# Editing a nanobody against sigma-70

The target is bacterial RNA polymerase subunit sigma-70, possibly just one domain of it: MSIEVRPGDATFSTVLAAAQAGESWAFTHLWVEHAPIVAAFLRARGSRECDDLTSEVFLVVVERIGDFRGDRAAFRSFVFSIAYRRLVDELRMRSRRGDAEEWTVEIDPRRASSAEEEATARLGDRDALALLDGLAPDQRDVMVLRIVADLTVEQVADVLGKRVGAVKALQRRALENLRKKVAPTRTPASRSDDSDE

The starting binder is a 119-residue nanobody: EVQLVESGGGVVQPGGSLRLSCAASGSDFNALSMAWYRQAPGKQRELVALILNPGFTKSADSVKGRFTISRVNAKDTVYLQMNSLRPEDTALYYCYMEVNRDNGVREYWGQGTLVTVSS

Co-folded model of the target and the binder:
Amino acid sequence: MSIEVRPGDATFSTVLAAAQAGESWAFTHLWVEHAPIVAAFLRARGSRECDDLTSEVFLVVVERIGDFRGDRAAFRSFVFSIAYRRLVDELRMRSRRGDAEEWTVEIDPRRASSAEEEATARLGDRDALALLDGLAPDQRDVMVLRIVADLTVEQVADVLGKRVGAVKALQRRALENLRKKVAPTRTPASRSDDSDE
Amino acid sequence: EVQLVESGGGVVQPGGSLRLSCAASGSDFNALSMAWYRQAPGKQRELVALILNPGFTKSADSVKGRFTISRVNAKDTVYLQMNSLRPEDTALYYCYMEVNRDNGVREYWGQGTLVTVSS
Repeated sequence: MSIEVRPGDATFSTVLAAAQAGESWAFTHLWVEHAPIVAAFLRARGSRECDDLTSEVFLVVVERIGDFRGDRAAFRSFVFSIAYRRLVDELRMRSRRGDAEEWTVEIDPRRASSAEEEATARLGDRDALALLDGLAPDQRDVMVLRIVADLTVEQVADVLGKRVGAVKALQRRALENLRKKVAPTRTPASRSDDSDE
Repeated sequence: EVQLVESGGGVVQPGGSLRLSCAASGSDFNALSMAWYRQAPGKQRELVALILNPGFTKSADSVKGRFTISRVNAKDTVYLQMNSLRPEDTALYYCYMEVNRDNGVREYWGQGTLVTVSS
């Protein structure tokens, strides 16, 4: 067997062991690494309390890390499983309290961002998330987990509680929809030819 | 895009010292971790020393007390001070960096700098 030492494994295993031993610097490291992508996922899925939920996710991570076993990729899946459960709980609670109408109004992804959402100038993760705003919720969940969280199709299926085949189908539909939106020649810089003024 | 450039390698007698440096250049970034790895002929690449944000360090047992990793607060440069060098430290030494991006952790490698310890 040809074995190459994977550099990220050494960093992660060091941090994990220290976190499992209760060292506070290790929890800070795990937070810095994961909180931005968890917050991005929660926001893309429509959470209005994504910073609070991200903090709650991390508290559960702290509580359960002693029993965690696996590599960095498995840990990321573990974190996102917790994040998804918290999101579902938020959505269920908001539906029971009559916040469903406000949720429906916020389906419009263009309102999630400020006027600074000039898509042509920003191509980072936040710009990629803005492009995903036009997708159906399940398609967006799949694409955010695949792109932002860098999860495999199998891990995404596990996080979302879906079959692998369903995740593949959602991804295919999402990519087709994104292809229609992001074709470079289709961003009419000129507003004069916008047929739908 | 981050680029890593190592320097400071060379030939030294046993018991000598060398200081390796790694300059990071490219877009503005926050390094999550920086490290030195080495690969001797016919062996697997191995971790030598690791420095993590917010400043925790770890060294391989084989170099503890002899090698020290450090980082300049401007975050562009990492050093490996190698003292009491031994022939078994002969290897190609690589700078490694993990950068936290909005879409996850990205890994970067330098091209390596050769250290030869021989009498």

Numbering runs sequentially along each chain, with no antibody scheme. All structures and binding effects here are computed, not measured.

The starting site is mostly helical. Binder residues Y37, Y96, E107 and W109 gather around the target's P7 and G8. CDR1 and CDR2 lie against target W25, H29 and E33, while E98 in CDR3 forms a salt bridge with target R72. Each design edits the parent sequence, meaning the best one so far.

## The face toward target P7 and W25

What does S33Y/Y96I do?

Predicted affinity is lower, and the edits are dropped. Binder S33 in CDR1 only grazes target T11, while Y96 in CDR3 rests on target P7 and hydrogen-bonds to the G8 backbone. Isoleucine cannot make that bond, and tyrosine may crowd position 33, but the design has no reliable pose to confirm either idea.

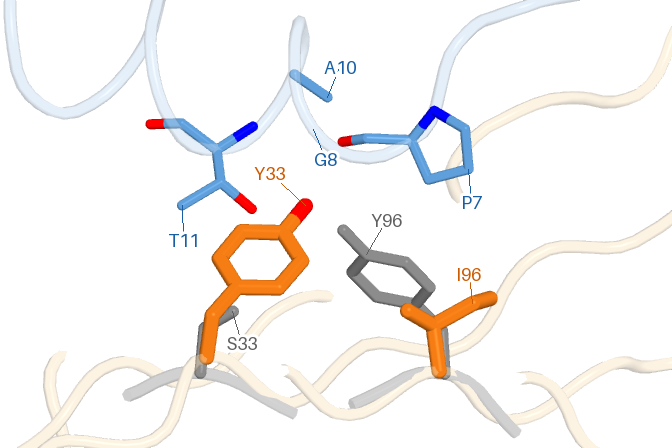
Y96I/S33Y laid onto the parent's pose near target P7, G8 and T11, with old side chains gray, new ones orange and target residues blue. Each close-up shows one of several predicted models, with close polar atoms joined by dashes; a bond that most other predictions lack is treated as absent in the text.

How does L52I/E107R fare?

It scores below the parent sequence and is set aside, again without a dependable pose. Binder L52 in CDR2 lies against target W25 and H29, a fit that isoleucine's earlier branching could disturb. In CDR3, arginine reverses the charge of E107 and probably forfeits its hydrogen bond to the target's G8 backbone.

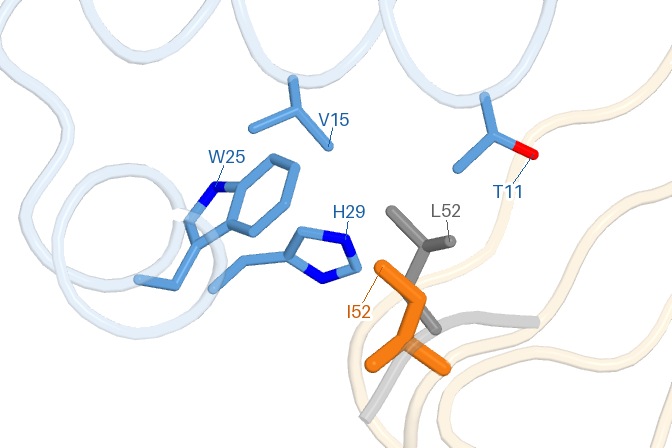
L52I laid onto the parent's pose near target W25 and H29.

## The tip of CDR3

What happens with D102G/N103F?

Predicted affinity increases, and this becomes the parent sequence. Binder D102 and N103 merely brush the target around I37 and V148. F103 now packs against target L123, L129 and V148, a nonpolar patch that plausibly suits a ring better than an amide. G102 makes only light contact, though it may let the loop bend. Elsewhere, binder S33 gains a hydrogen bond to target T11.

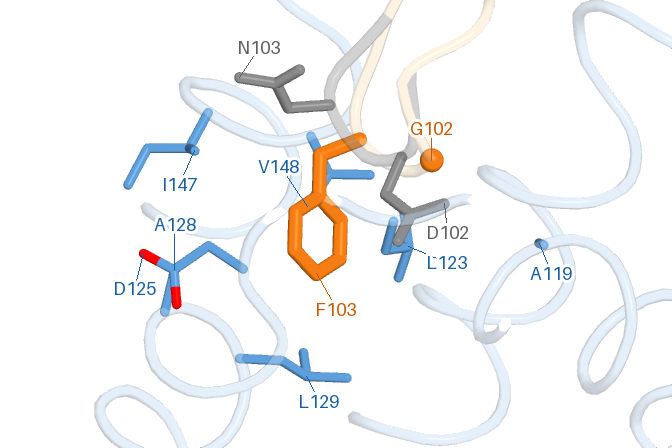
N103F/D102G near target L123, L129 and V148.

Next along the loop, what about N100L/G104L?

Predicted binding is improved, and both edits carry forward. Binder position 100 trades a hydrogen bond to the target's V32 backbone for slight contact with V32 and E33. Where G104 hardly reaches target I37, L104 settles on V148 and A149, and binder F103 adds contacts with target P36 and I37. The broader nonpolar contact probably outweighs the lost bond.

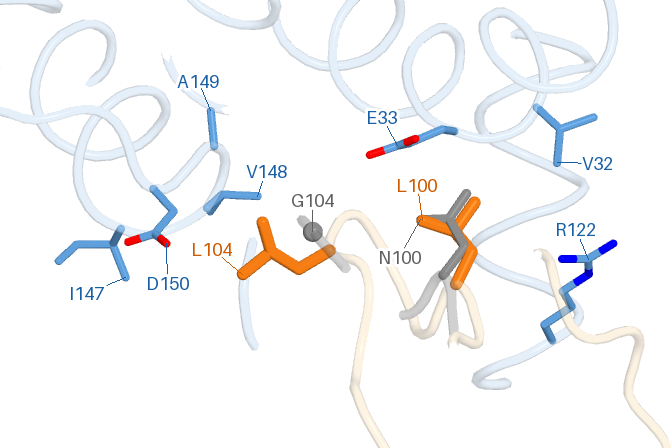
N100L/G104L near target V32, E33, V148 and A149.

## Around CDR1 and CDR2

What is the effect of L50K/E107R?

Predicted affinity is much lower, so the parent sequence stays. Binder L50 in CDR2 rests on target T14, and lysine may bring a poorly compensated charge into that contact. Binder E107 by now only skims target P7 and G8. No trustworthy pose emerges, and the two edits cannot be separated.

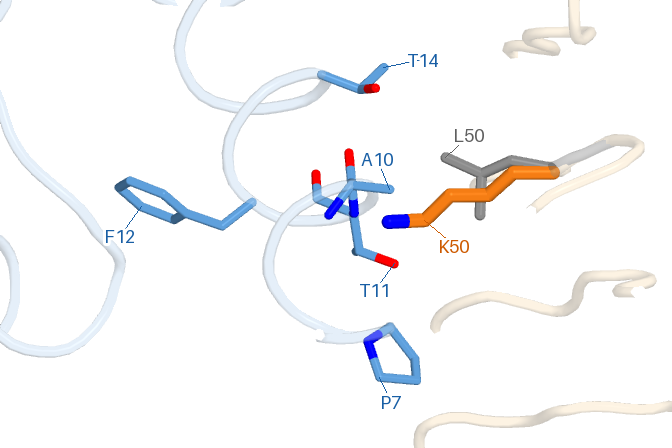
L50K laid onto the parent's pose near target T11 and T14.

How does N30D/L50R compare?

Predicted binding is reduced, and neither edit is kept. The nanobody takes a different pose. Binder position 30 in CDR1, previously free, forms a salt bridge with target R64. R50 leaves target T14 to pair with E56 and D89, but also presses against the like-charged R86. These new salt bridges apparently do not make up for the original fit.

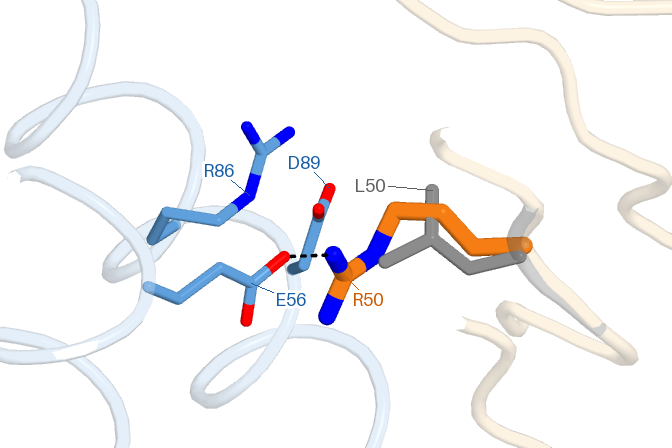
L50R near target E56, R86 and D89, with the old binder laid onto the new pose.

Where does S33L/P54E lead?

Predicted affinity is higher, making this the new parent sequence. Binder position 33 exchanges its hydrogen bond to target T11 for packing on both T11 and H29, while position 54 in CDR2 has no lasting contact before or after. Framework Y37 shifts from target P7 toward A10 and T11, and binder Y96 and E98 lose some packing. Leucine bridging two target helices is the likelier benefit, though it is not tested alone.

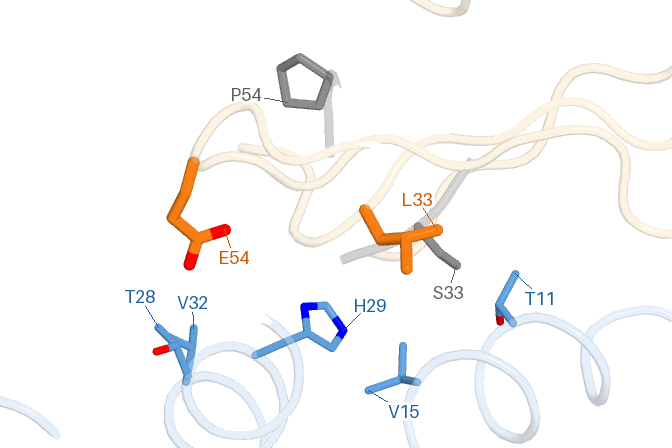
S33L/P54E near target T11, H29 and V32.

What comes of N30S/A31L?

Predicted binding is essentially unchanged, and the parent sequence stands. Neither CDR1 position holds a steady contact with the target, before or after. Small gains and losses elsewhere seem to cancel: binder E54 gains a hydrogen bond to target H29, while binder Y37 loses one to the T11 backbone.

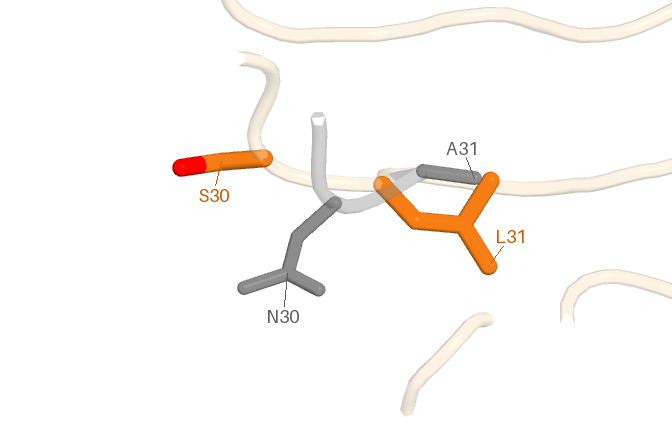
N30S/A31L, with no target residue close enough to draw.

And L33Q/G102L?

Predicted affinity decreases, and the edits are discarded. Binder Q33 hydrogen-bonds to target T11 and still packs there, but lacks leucine's contact with H29. In CDR3, L102 reaches target L123, whereas glycine only grazes A119 and D125. The pose shifts, drawing binder Y37 from target A10 and T11 back to P7. Either the lost bridge or a less flexible loop could be responsible.

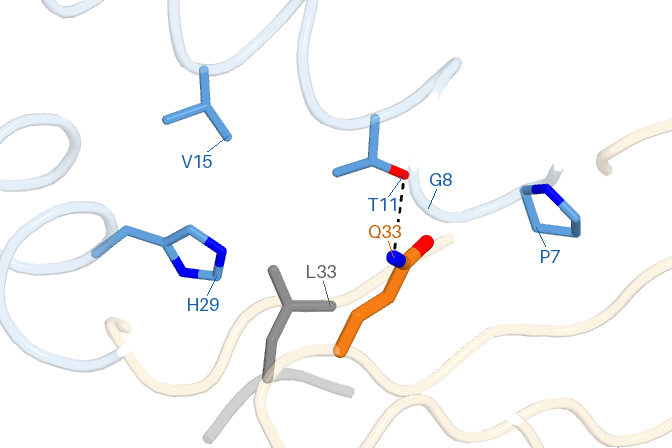
L33Q near target T11 and H29.

What does D28I/A31L/F56V change?

It scores above the parent sequence and replaces it. Binder positions 28 and 31 in CDR1 stay clear of the target, and V56 in CDR2 packs on target W25, as phenylalanine does. Binder Y37, L50 and L100 gain packing on target P7, T11 and E33, respectively, while Y37 loses its bond to the T11 backbone. A smaller residue at 56 may let the face settle, but the contacts offer no clear explanation.

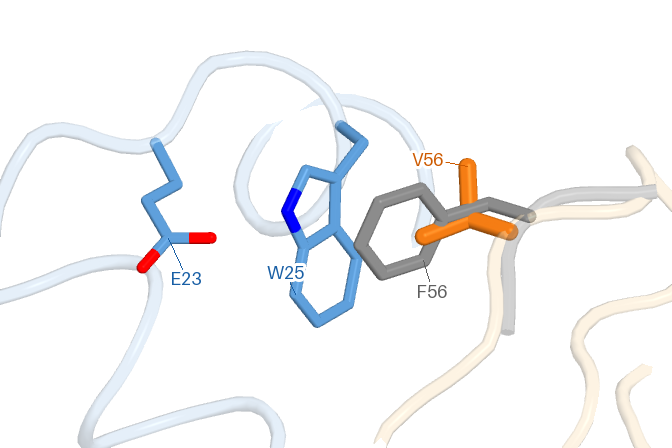
F56V near target E23 and W25.

## CDR3 and its surroundings

How does Y96S/L104F turn out?

Predicted affinity falls sharply, and the design is dropped. Binder Y96 packs on target G8 and T11, while the short serine keeps no steady contact. Binder L104 lies on target A149 and D150, but phenylalanine only brushes R76, I147 and V148. Both ends of CDR3 lose packing, and the larger residue at 104 evidently does not provide a better fit.

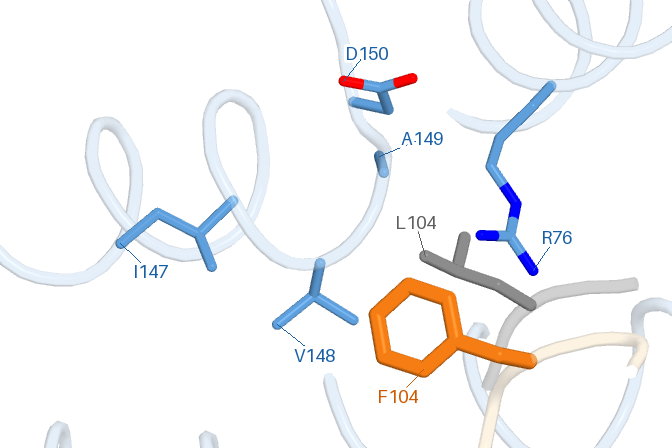
L104F near target R76, V148, A149 and D150.

What about F103V/L104S?

It scores far below the parent sequence, which is retained. Binder F103 spans target P36, I37, A40, D125, L129 and V148, and its backbone hydrogen-bonds to D125. Valine covers a smaller patch at I37, A119 and V148, with a backbone bond to target R76 instead. Binder S104 scarcely reaches target D150, and binder L100 and V105 also lose packing. The smaller pair probably leaves this surface underfilled.

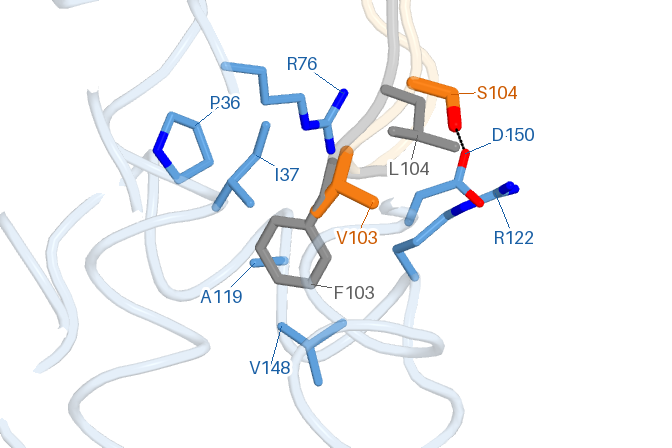
F103V/L104S near target P36, I37, V148 and D150.

At the same positions, what does F103D/L104I give?

Predicted binding is greatly reduced, so these edits are also left behind. Of the target residues that F103 covers, aspartate keeps only I37, and its charge is likely a poor match for the largely nonpolar patch. Binder I104 merely skims target R76 and D150. Isoleucine is as hydrophobic as leucine, so its lost packing may reflect its shape or a loop displaced by D103.

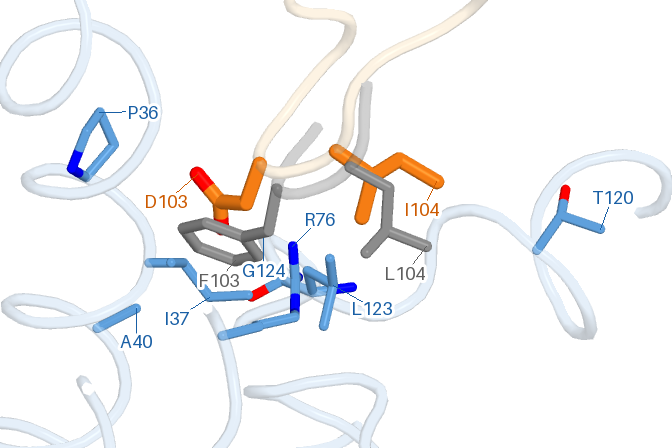
F103D/L104I near target P36, I37, A40 and R76.

How does F29I/Y96F perform?

Predicted affinity is about level, and the parent sequence is kept. Binder position 29 in CDR1 goes from no steady contact to a faint one with target R122. Binder F96 preserves tyrosine's packing on target G8 and T11, suggesting that the ring matters more than the hydroxyl. Binder Y37 and F103 pick up contacts, perhaps offset by binder E107 approaching the like-charged target D9.

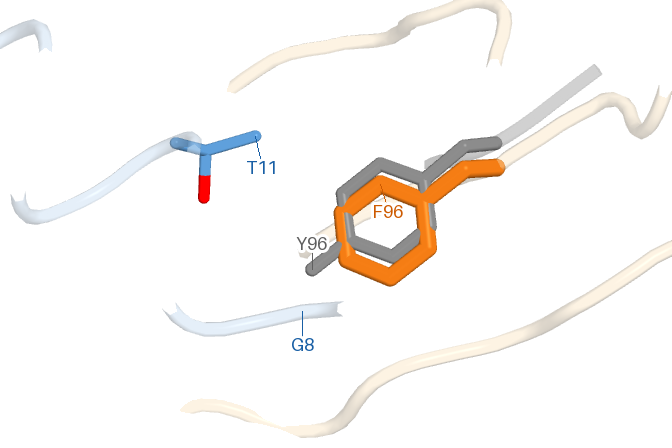
Y96F near target G8 and T11.

What follows from E98D/F103H?

Predicted affinity drops steeply, and the edits are not kept. Binder E98 hydrogen-bonds to target T11 and pairs with R72, and aspartate may be too short to do both. Histidine keeps a ring at binder position 103, but a more polar one. With no reliable pose, these remain inferences.

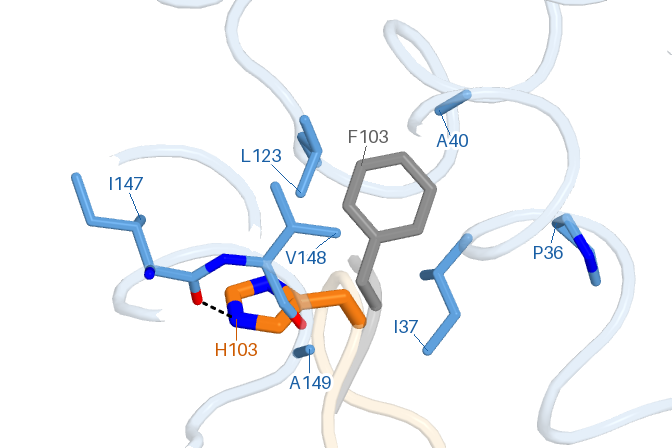
F103H near target P36, I37, A40 and V148.

What is the result of A35N/L100T?

The design scores far below the parent sequence and is discarded, with no convincing pose. Binder A35 in CDR1 sits just within reach of target T11, where asparagine might crowd the interface. Threonine may lose the packing of binder L100 on target E33. Polarity at 100 is an unlikely explanation by itself, since earlier parents carry asparagine there.

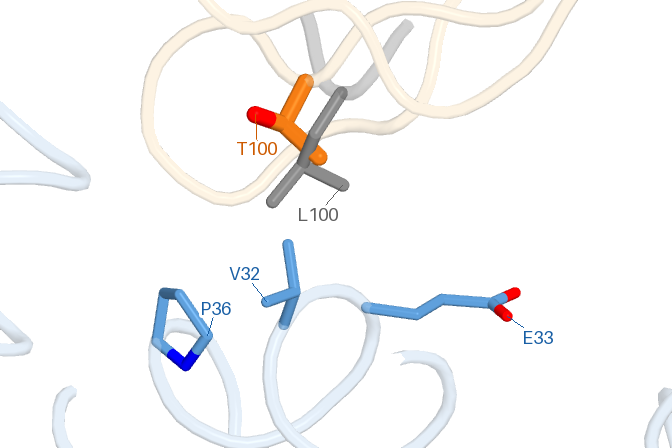
L100T near target V32, E33 and P36.

## The whole interface

The best design carries D28I/A31L/S33L/P54E/F56V/N100L/D102G/N103F/G104L. Its predicted affinity is far higher than the start's, and its interface is modelled with confidence.

Its sequence is: EVQLVESGGGVVQPGGSLRLSCAASGSIFNLLLMAWYRQAPGKQRELVALILNEGVTKSADSVKGRFTISRVNAKDTVYLQMNSLRPEDTALYYCYMEVLRGFLVREYWGQGTLVTVSS

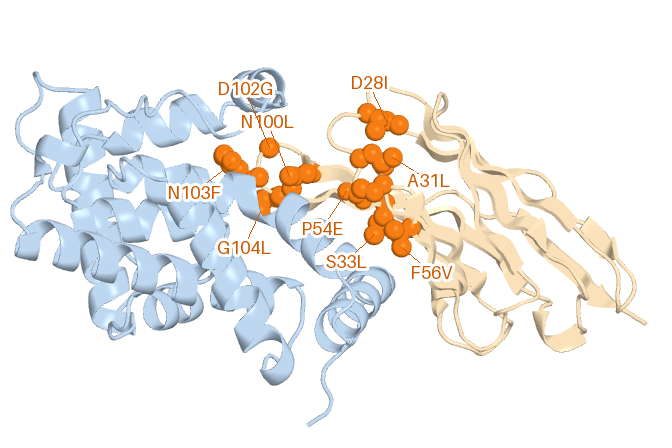
The final complex, with the target pale blue, the binder pale orange and side chains that differ from the start as orange spheres.

What does this target want from a binder?

The predictions favor nonpolar side chains of the right shape at the CDR3 tip: phenylalanine at 103 against target P36, I37, L129 and V148, and leucine at 104 on A149 and D150. Glycine at 102 and leucine at 100 accompany them.

On the other face, they favor binder leucines at 33, 50 and 52 over target T11, T14, W25 and H29, with valine sufficient at 56. An aromatic ring at binder position 96 covers target G8 and T11, beside framework Y37 and W109 on target P7. Binder E98 and K58 supply salt bridges to target R72 and E23.

The predictions disfavor designs with smaller or polar replacements for binder F103, substitutes for L104, a nonaromatic residue at 96, or positive charge at 50 or 107. Every edit is tested in combination, so these preferences rest on patterns across designs rather than on isolated effects.